Designing a minibinder for an archaeal Fe-S cluster protein

The site on this archaeal Fe-S cluster protein posed a problem of mixed chemistry: its largely helical surface set leucine, methionine and alanine among lysines and acids. A binder had to cover the nonpolar groups without leaving the charged ones short of water or a partner.

Target sequence: MFVERVEQVLPCFADPWKIRMIAYLNSPPDLKEMAEALDTRYCESLGVVLVRLGKREVNFFASGKVSIRMVNDIEEGKKLVNSLLAMIAHKQILKE

Starting 64-residue minibinder: NSLFDLFEDNKDLFKDLLEMYPKSSKKEIAKLAEKKGMSFEEAMEESRKMLLGVIKDYFKKQEN

Computed backbone of the complex, before any changes:
Amino acid sequence: MFVERVEQVLPCFADPWKIRMIAYLNSPPDLKEMAEALDTRYCESLGVVLVRLGKREVNFFASGKVSIRMVNDIEEGKKLVNSLLAMIAHKQILKE
Amino acid sequence: NSLFDLFEDNKDLFKDLLEMYPKSSKKEIAKLAEKKGMSFEEAMEESRKMLLGVIKDYFKKQEN
Repeated sequence: MFVERVEQVLPCFADPWKIRMIAYLNSPPDLKEMAEALDTRYCESLGVVLVRLGKREVNFFASGKVSIRMVNDIEEGKKLVNSLLAMIAHKQILKE
Repeated sequence: NSLFDLFEDNKDLFKDLLEMYPKSSKKEIAKLAEKKGMSFEEAMEESRKMLLGVIKDYFKKQEN
């Protein structure tokens, strides 16, 4: 599982040097498993997993849509999401 | 080596990820420590090494 494509890139209102972006994963995630693996909030009513890392925000949706905010550029947004996905994969290996 | 190059322009992101990992993985690290008969601190360092390897492999796949 990894970021497959980026569809939307806009500046952040709070900091014009930062962006918000929409990306899509190559496959739909299991949000419940993701939230457990990252030890973060799963909002079942909204169908979203929220991850906050410093000022950065990442929202994972069941469709494979990902909302990323307060990153420097597209490459940082992709690195952030793919690193979170790597952490999920790593925790699954640890459970063996 | 290639992991440090990967985050060369994103050092704040790298630091924040390394800080997040131990906090989110305390249970799994404690389980590893018990399974392998090592201290929690030793298991944490081993898990960080494994995480860095997993991240490196993930990002290699993005280049191809």

All structures and binding outcomes here were predicted by computation, and none was measured in an assay. Each design was made from the template, the best binder up to that point. Mutations always refer to the binder.

1. L17I with L51F was computed to be favorable and became the template. On binder helix 2, Ile17 kept target Leu53 and Ser83 but left Met87. On helix 3, Phe51 offered target Met87 and His90 a ring in place of leucine. The broader face may have fitted better, though neither mutation was tested alone.

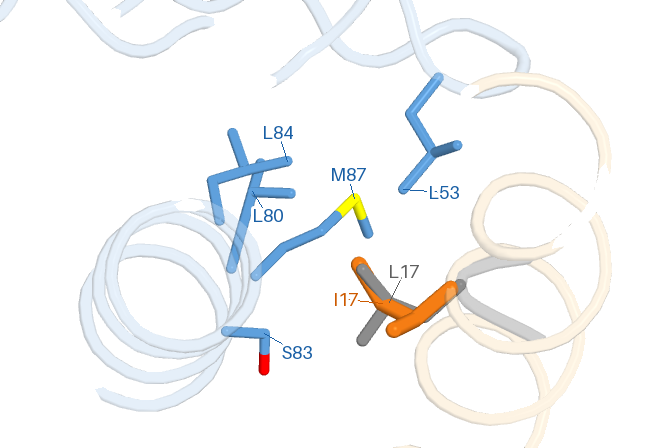
L17I, with the old side chain gray, the new one orange, and target residues including Leu53, Ser83 and Met87 blue. Dashes in these pictures mark polar contacts in a single prediction; the text counts only contacts that most of the models share.

2. F51V with F59D was computed to be strongly unfavorable. No reliable binding arrangement emerged. The phenylalanines had covered target Met87 and His90, and Lys79 and Asn82, respectively, and the smaller replacements probably could not supply that packing.

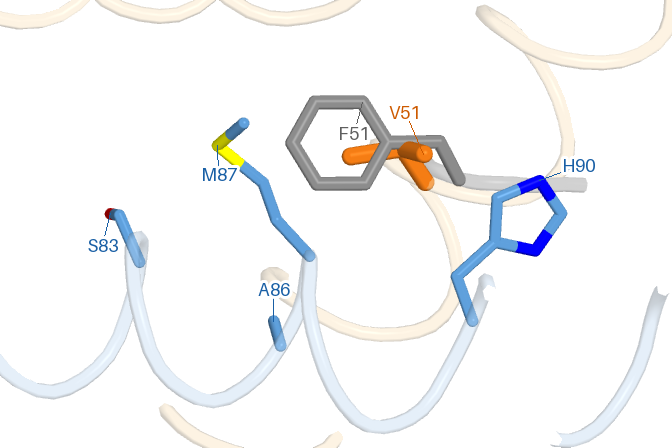
F51V beside target Ala86, Met87 and His90.

3. Y58R alone was computed to be favorable and was kept. Like tyrosine, this helix 3 arginine hydrogen-bonded to the backbone of target Met1 and lay against Leu85 and Ala86. It lost target Ala89, while binder Asn10 gained packing against target Lys79. These shifts did not clearly explain the gain.

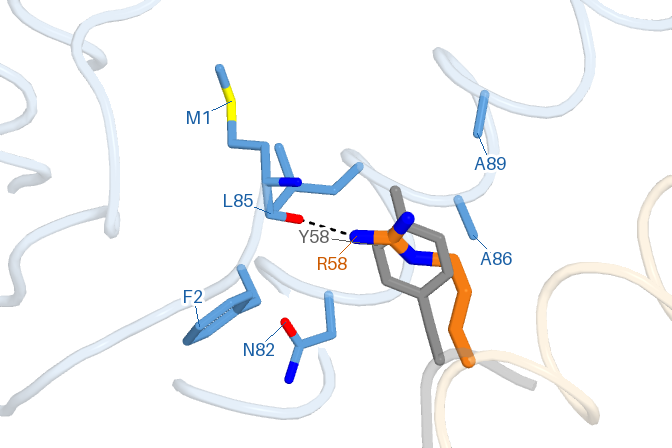
Y58R near target Met1, Leu85 and Ala86.

4. The pair S24D and F59N was computed to be highly unfavorable. Asp24 on helix 2 kept a backbone hydrogen bond to target Lys91 but brought negative charge near target Asp39. Asn59 only grazed the surface that phenylalanine had covered. Repulsion and lost packing may both have contributed.

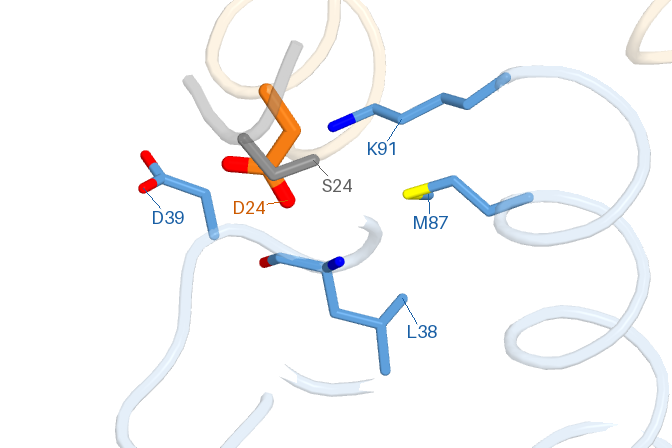
S24D near target Asp39 and Lys91.

5. F7Y with L13K was computed to be very unfavorable. Tyr7 on helix 1 hydrogen-bonded to target Ser83, and Lys13 formed a salt bridge with target Glu76. However, the leucine's packing against target Lys79 and Leu80 disappeared, as did hydrogen bonds from binder Leu6 and Asn10 to Lys79. The new polar pairs apparently did not compensate.

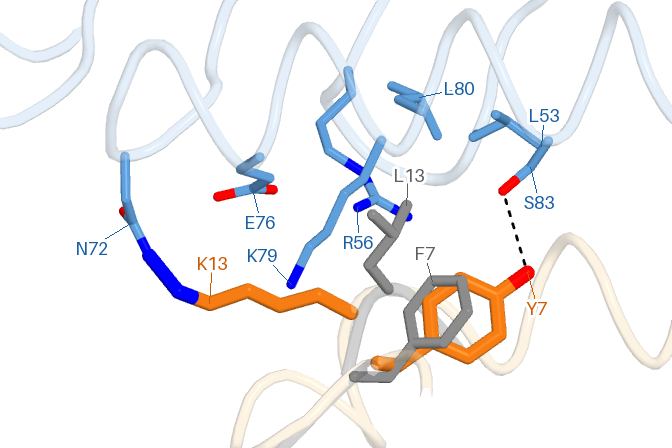
L13K and F7Y among target Arg56, Glu76, Lys79 and Ser83.

6. By itself, S24E was computed to be unfavorable. Glutamate added packing against target Leu38 and Met87 but sat near Asp39, and binder Ile17 lost target Leu53. As with aspartate here, charge repulsion was a plausible cause.

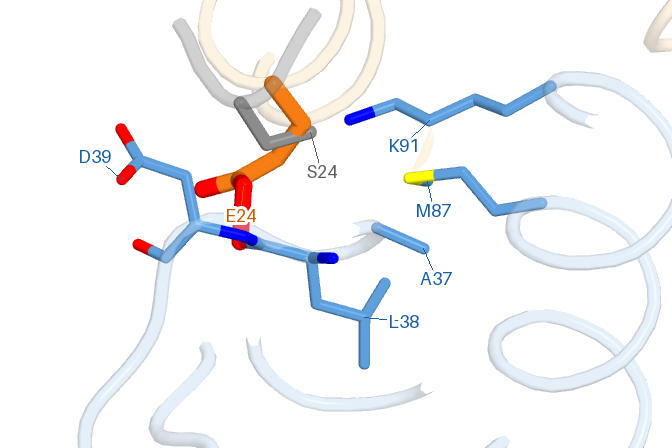
S24E beside target Leu38, Asp39 and Met87.

7. Together, N10Y, D16E, R58V and K61A were computed to be favorable, and all were carried forward. In the loop, Tyr10 reached further than asparagine, adding target Glu75 and a hydrogen bond to Asp73. Glu16 kept the salt bridge to target Arg56 and bonded to the Gly54 backbone. Val58 gave up the bond to target Met1 but joined Ala61 against target Phe2. The credit could not be divided.

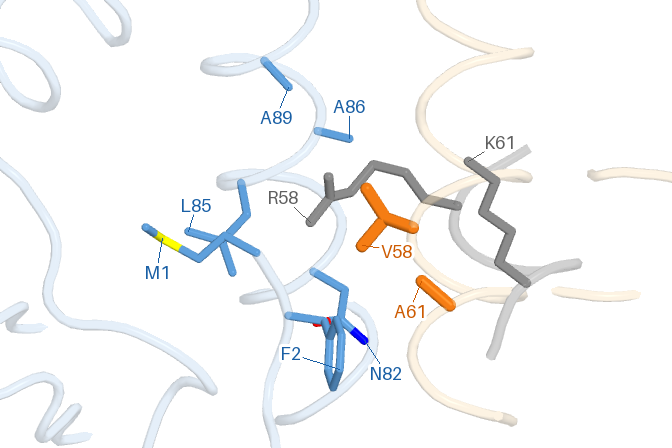
R58V and K61A near target Met1, Phe2 and Ala86.

8. S24A with Q62S was computed to be favorable, giving the next template. Ala24 kept only the backbone hydrogen bond to target Lys91, while Ser62 reproduced glutamine's contacts with target Phe2, Val3 and Asn82. The contacts left the gain unexplained, although alanine's preference for helices may have helped.

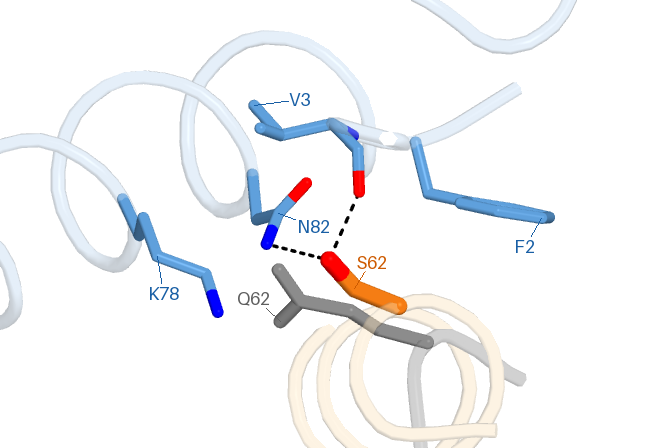
Q62S beside target Phe2, Val3 and Asn82.

9. The combination Y21E, F51L, G53D and F59A was computed to be strongly unfavorable. The binder could not be placed with confidence. Gly53 had made no lasting contact, so the likelier cause was the removal of aromatic rings from the target helix bearing Lys79, Met87 and His90.

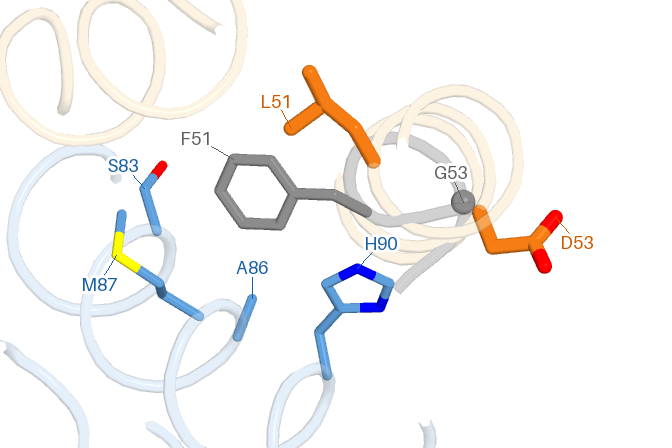
F51L and G53D, laid onto the earlier pose, near target Met87 and His90.

10. Y10S, S25F, F51L and S62E were computed to be very unfavorable as a set. Ser10 lost tyrosine's hold on target Asp73, and Leu51 lost target Ala86. Phe25 added packing from target Met87 to Leu94, and Glu62 traded the bond to target Val3 for a salt bridge to Lys78, but these gains were apparently insufficient.

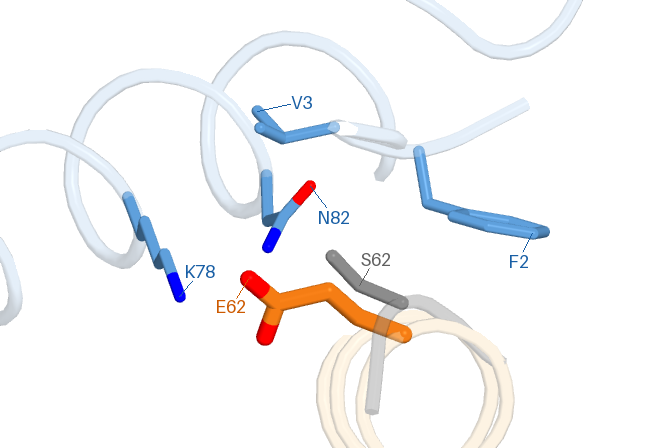
S62E near target Phe2, Val3 and Lys78.

11. I29V, L32I, K35R and M50Q were computed to be favorable and entered the template. Ile32 settled against target Leu94, which leucine had only brushed, and Gln50 kept methionine's contact with target His90. Val29 and Arg35 made little or no contact. Better cover of Leu94 was one possible explanation.

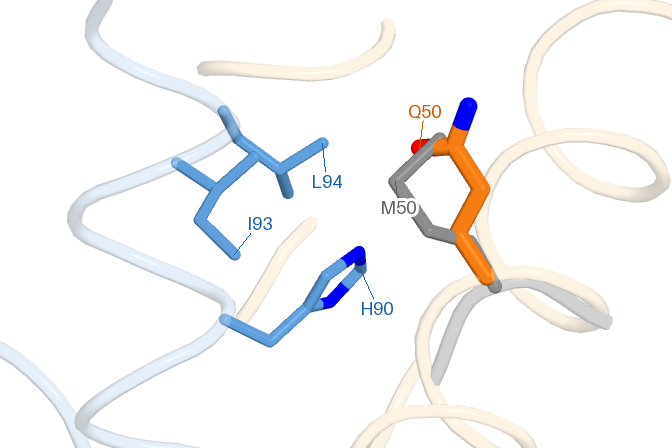
M50Q beside target His90, Ile93 and Leu94.

12. Y21R with K56A was computed to be highly unfavorable, and no dependable complex formed. Tyr21 on helix 2 had lain against target Met87 and His90 and hydrogen-bonded to the histidine. Binder Lys56 had no steady target partner, so suspicion fell on the lost tyrosine.

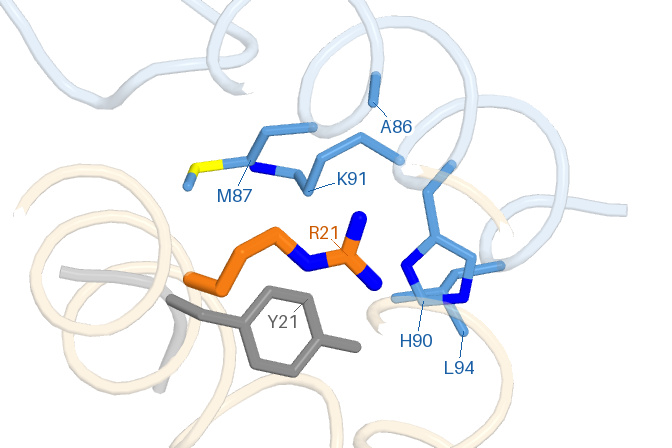
Y21R, overlaid on the earlier pose, with target Met87, His90 and Lys91.

13. Pairing E28F with S62T was computed to be unfavorable. Phe28 still touched target Lys91 and Leu94 but could not keep the salt bridge to the lysine. Thr62 lost serine's hydrogen bonds to target Val3 and Asn82. These losses may have outweighed gains elsewhere, including a salt bridge from binder Lys27 to target Asp39.

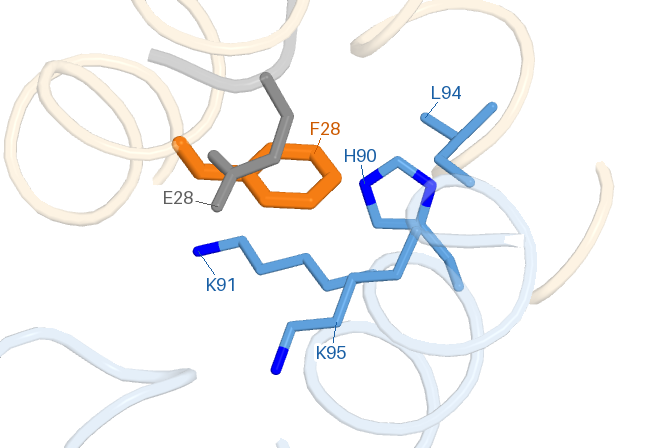
E28F beside target Lys91 and Leu94.

14. In combination, Y21S, S25V, V58Y and F59M were computed to be strongly unfavorable, leaving the binder's position uncertain. Earlier templates had tolerated Tyr58, so losing the rings at binder positions 21 and 59 seemed the likelier cause.

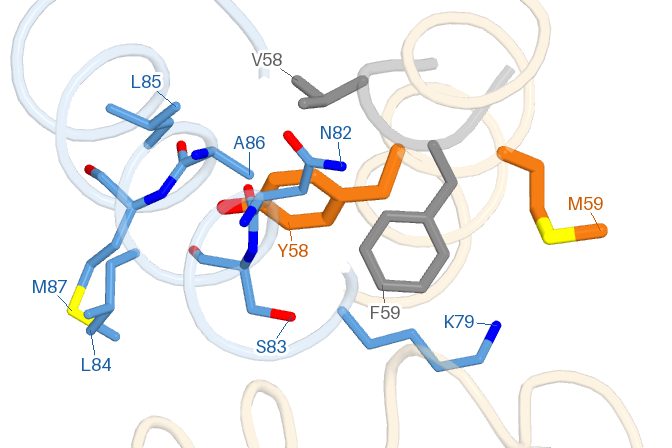
V58Y and F59M, laid onto the earlier pose, near target Lys79, Asn82 and Ala86.

15. On its own, Y21R was computed to be very unfavorable. This mutation sufficed to abolish a reliable fit. A flexible, charged arginine presumably could not reproduce tyrosine's flat packing and hydrogen bond at target His90.

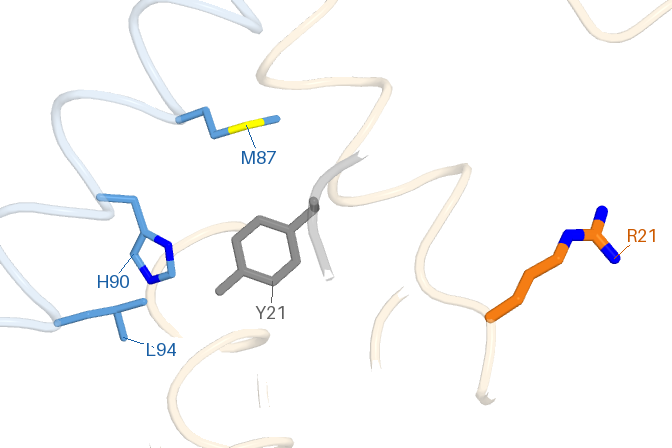
Y21R, superposed on the earlier pose, beside target Met87, His90 and Leu94.

16. Y10N, Y21E, V54D and V58Y were computed to be highly unfavorable, with no convincing complex. Besides removing interface tyrosines, they put a carboxylate where binder Val54 had met target Ala86 and His90. Burying that charge would probably have been costly.

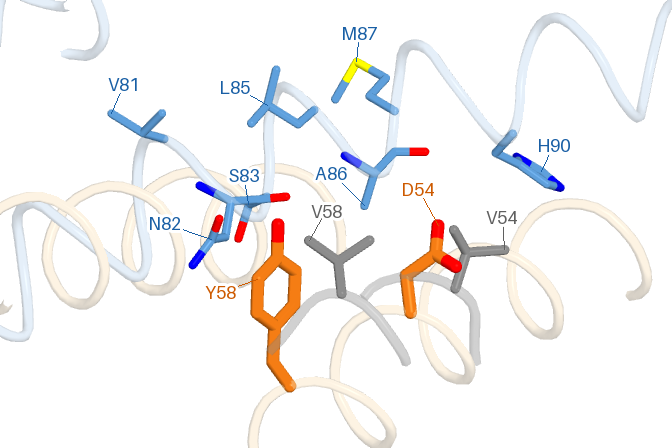
V58Y and V54D, overlaid on the earlier pose, near target Asn82, Ala86 and His90.

17. F14L with Y21R was computed to be unfavorable. A complex persisted, but Arg21 scarcely reached target Met87 and His90. Binder position 14 made no steady target contact before or after, so the contacts did not explain why the penalty was milder than for Y21R alone.

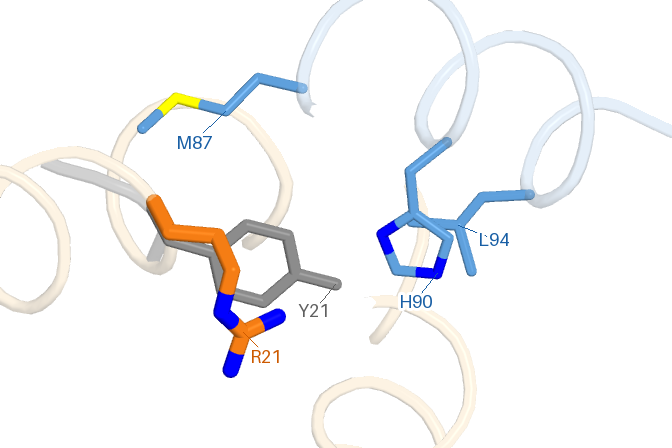
Y21R with target Met87, His90 and Leu94.

18. Y21R with E42Q was computed to be strongly unfavorable, and the binder had no trustworthy placement. Glu42 on helix 3 had not engaged the target, and neutralizing it did not offset the missing tyrosine.

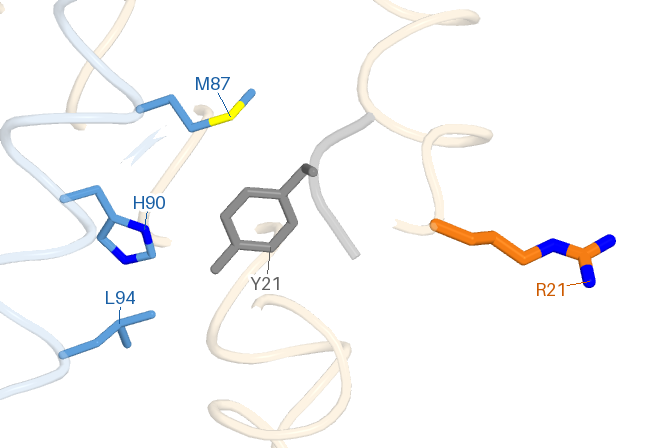
Y21R, laid onto the earlier pose, near target Met87 and His90.

19. The set L6R, D12G, I32K and F59L was computed to be very unfavorable. Arg6 lost the backbone hydrogen bond to target Lys79, Lys32 nearly released target Leu94, and Leu59 kept Lys79 but lost target Asn82. Gly12 remained peripheral but may have loosened helix 2. No single cause was isolated.

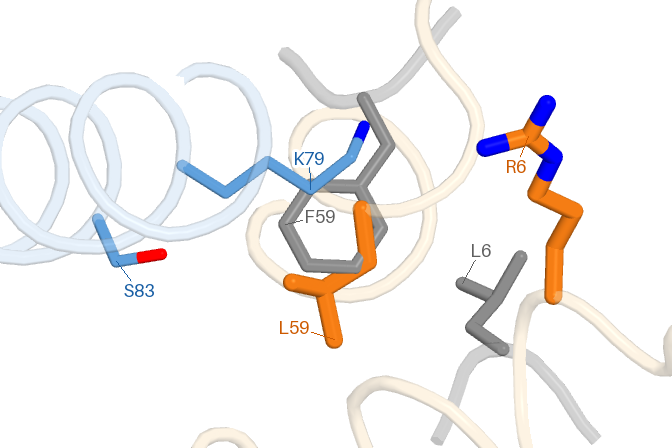
F59L and L6R near target Lys79 and Ser83, with the old binder laid onto the new pose.

The best overall was design 11, which carried the mutations accumulated through designs 1, 3, 7, 8 and 11, with valine superseding arginine at position 58. It was computed to be far more favorable than the start, and its interface was predicted with confidence.

Final sequence: NSLFDLFEDYKDLFKEILEMYPKASKKEVAKIAERKGMSFEEAMEESRKQFLGVIKDVFKASEN

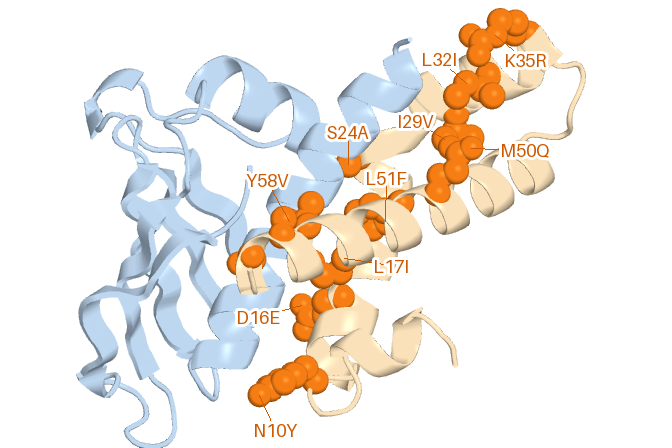
The final complex, with the target pale blue, the binder pale orange and side chains that differ from the start as orange spheres.

The predictions favored a binder that covered the target helix from Lys79 to Leu94 with aromatic and aliphatic side chains. The clearest case was binder Tyr21 against target Met87 and His90. Binder Phe51, Phe59 and Tyr10 also appeared important, although they were only changed alongside other residues. Binder Leu13, Ile17, Met20, Ile32 and Val54 completed the nonpolar cover, while the compact Val58, Ala61 and Ser62 fitted around target Phe2.

At the edges, the favored designs paired binder Glu16 with target Arg56 and binder Glu28 with target Lys91, and kept the hydrogen bonds from Ser62 to target Val3 and Asn82. The predictions argued against replacing binder Tyr21 or placing an acid at position 24, near target Asp39. Less directly, they argued against giving up the rings at 10, 51 and 59, or putting charges at the packing positions 13, 32 and 54.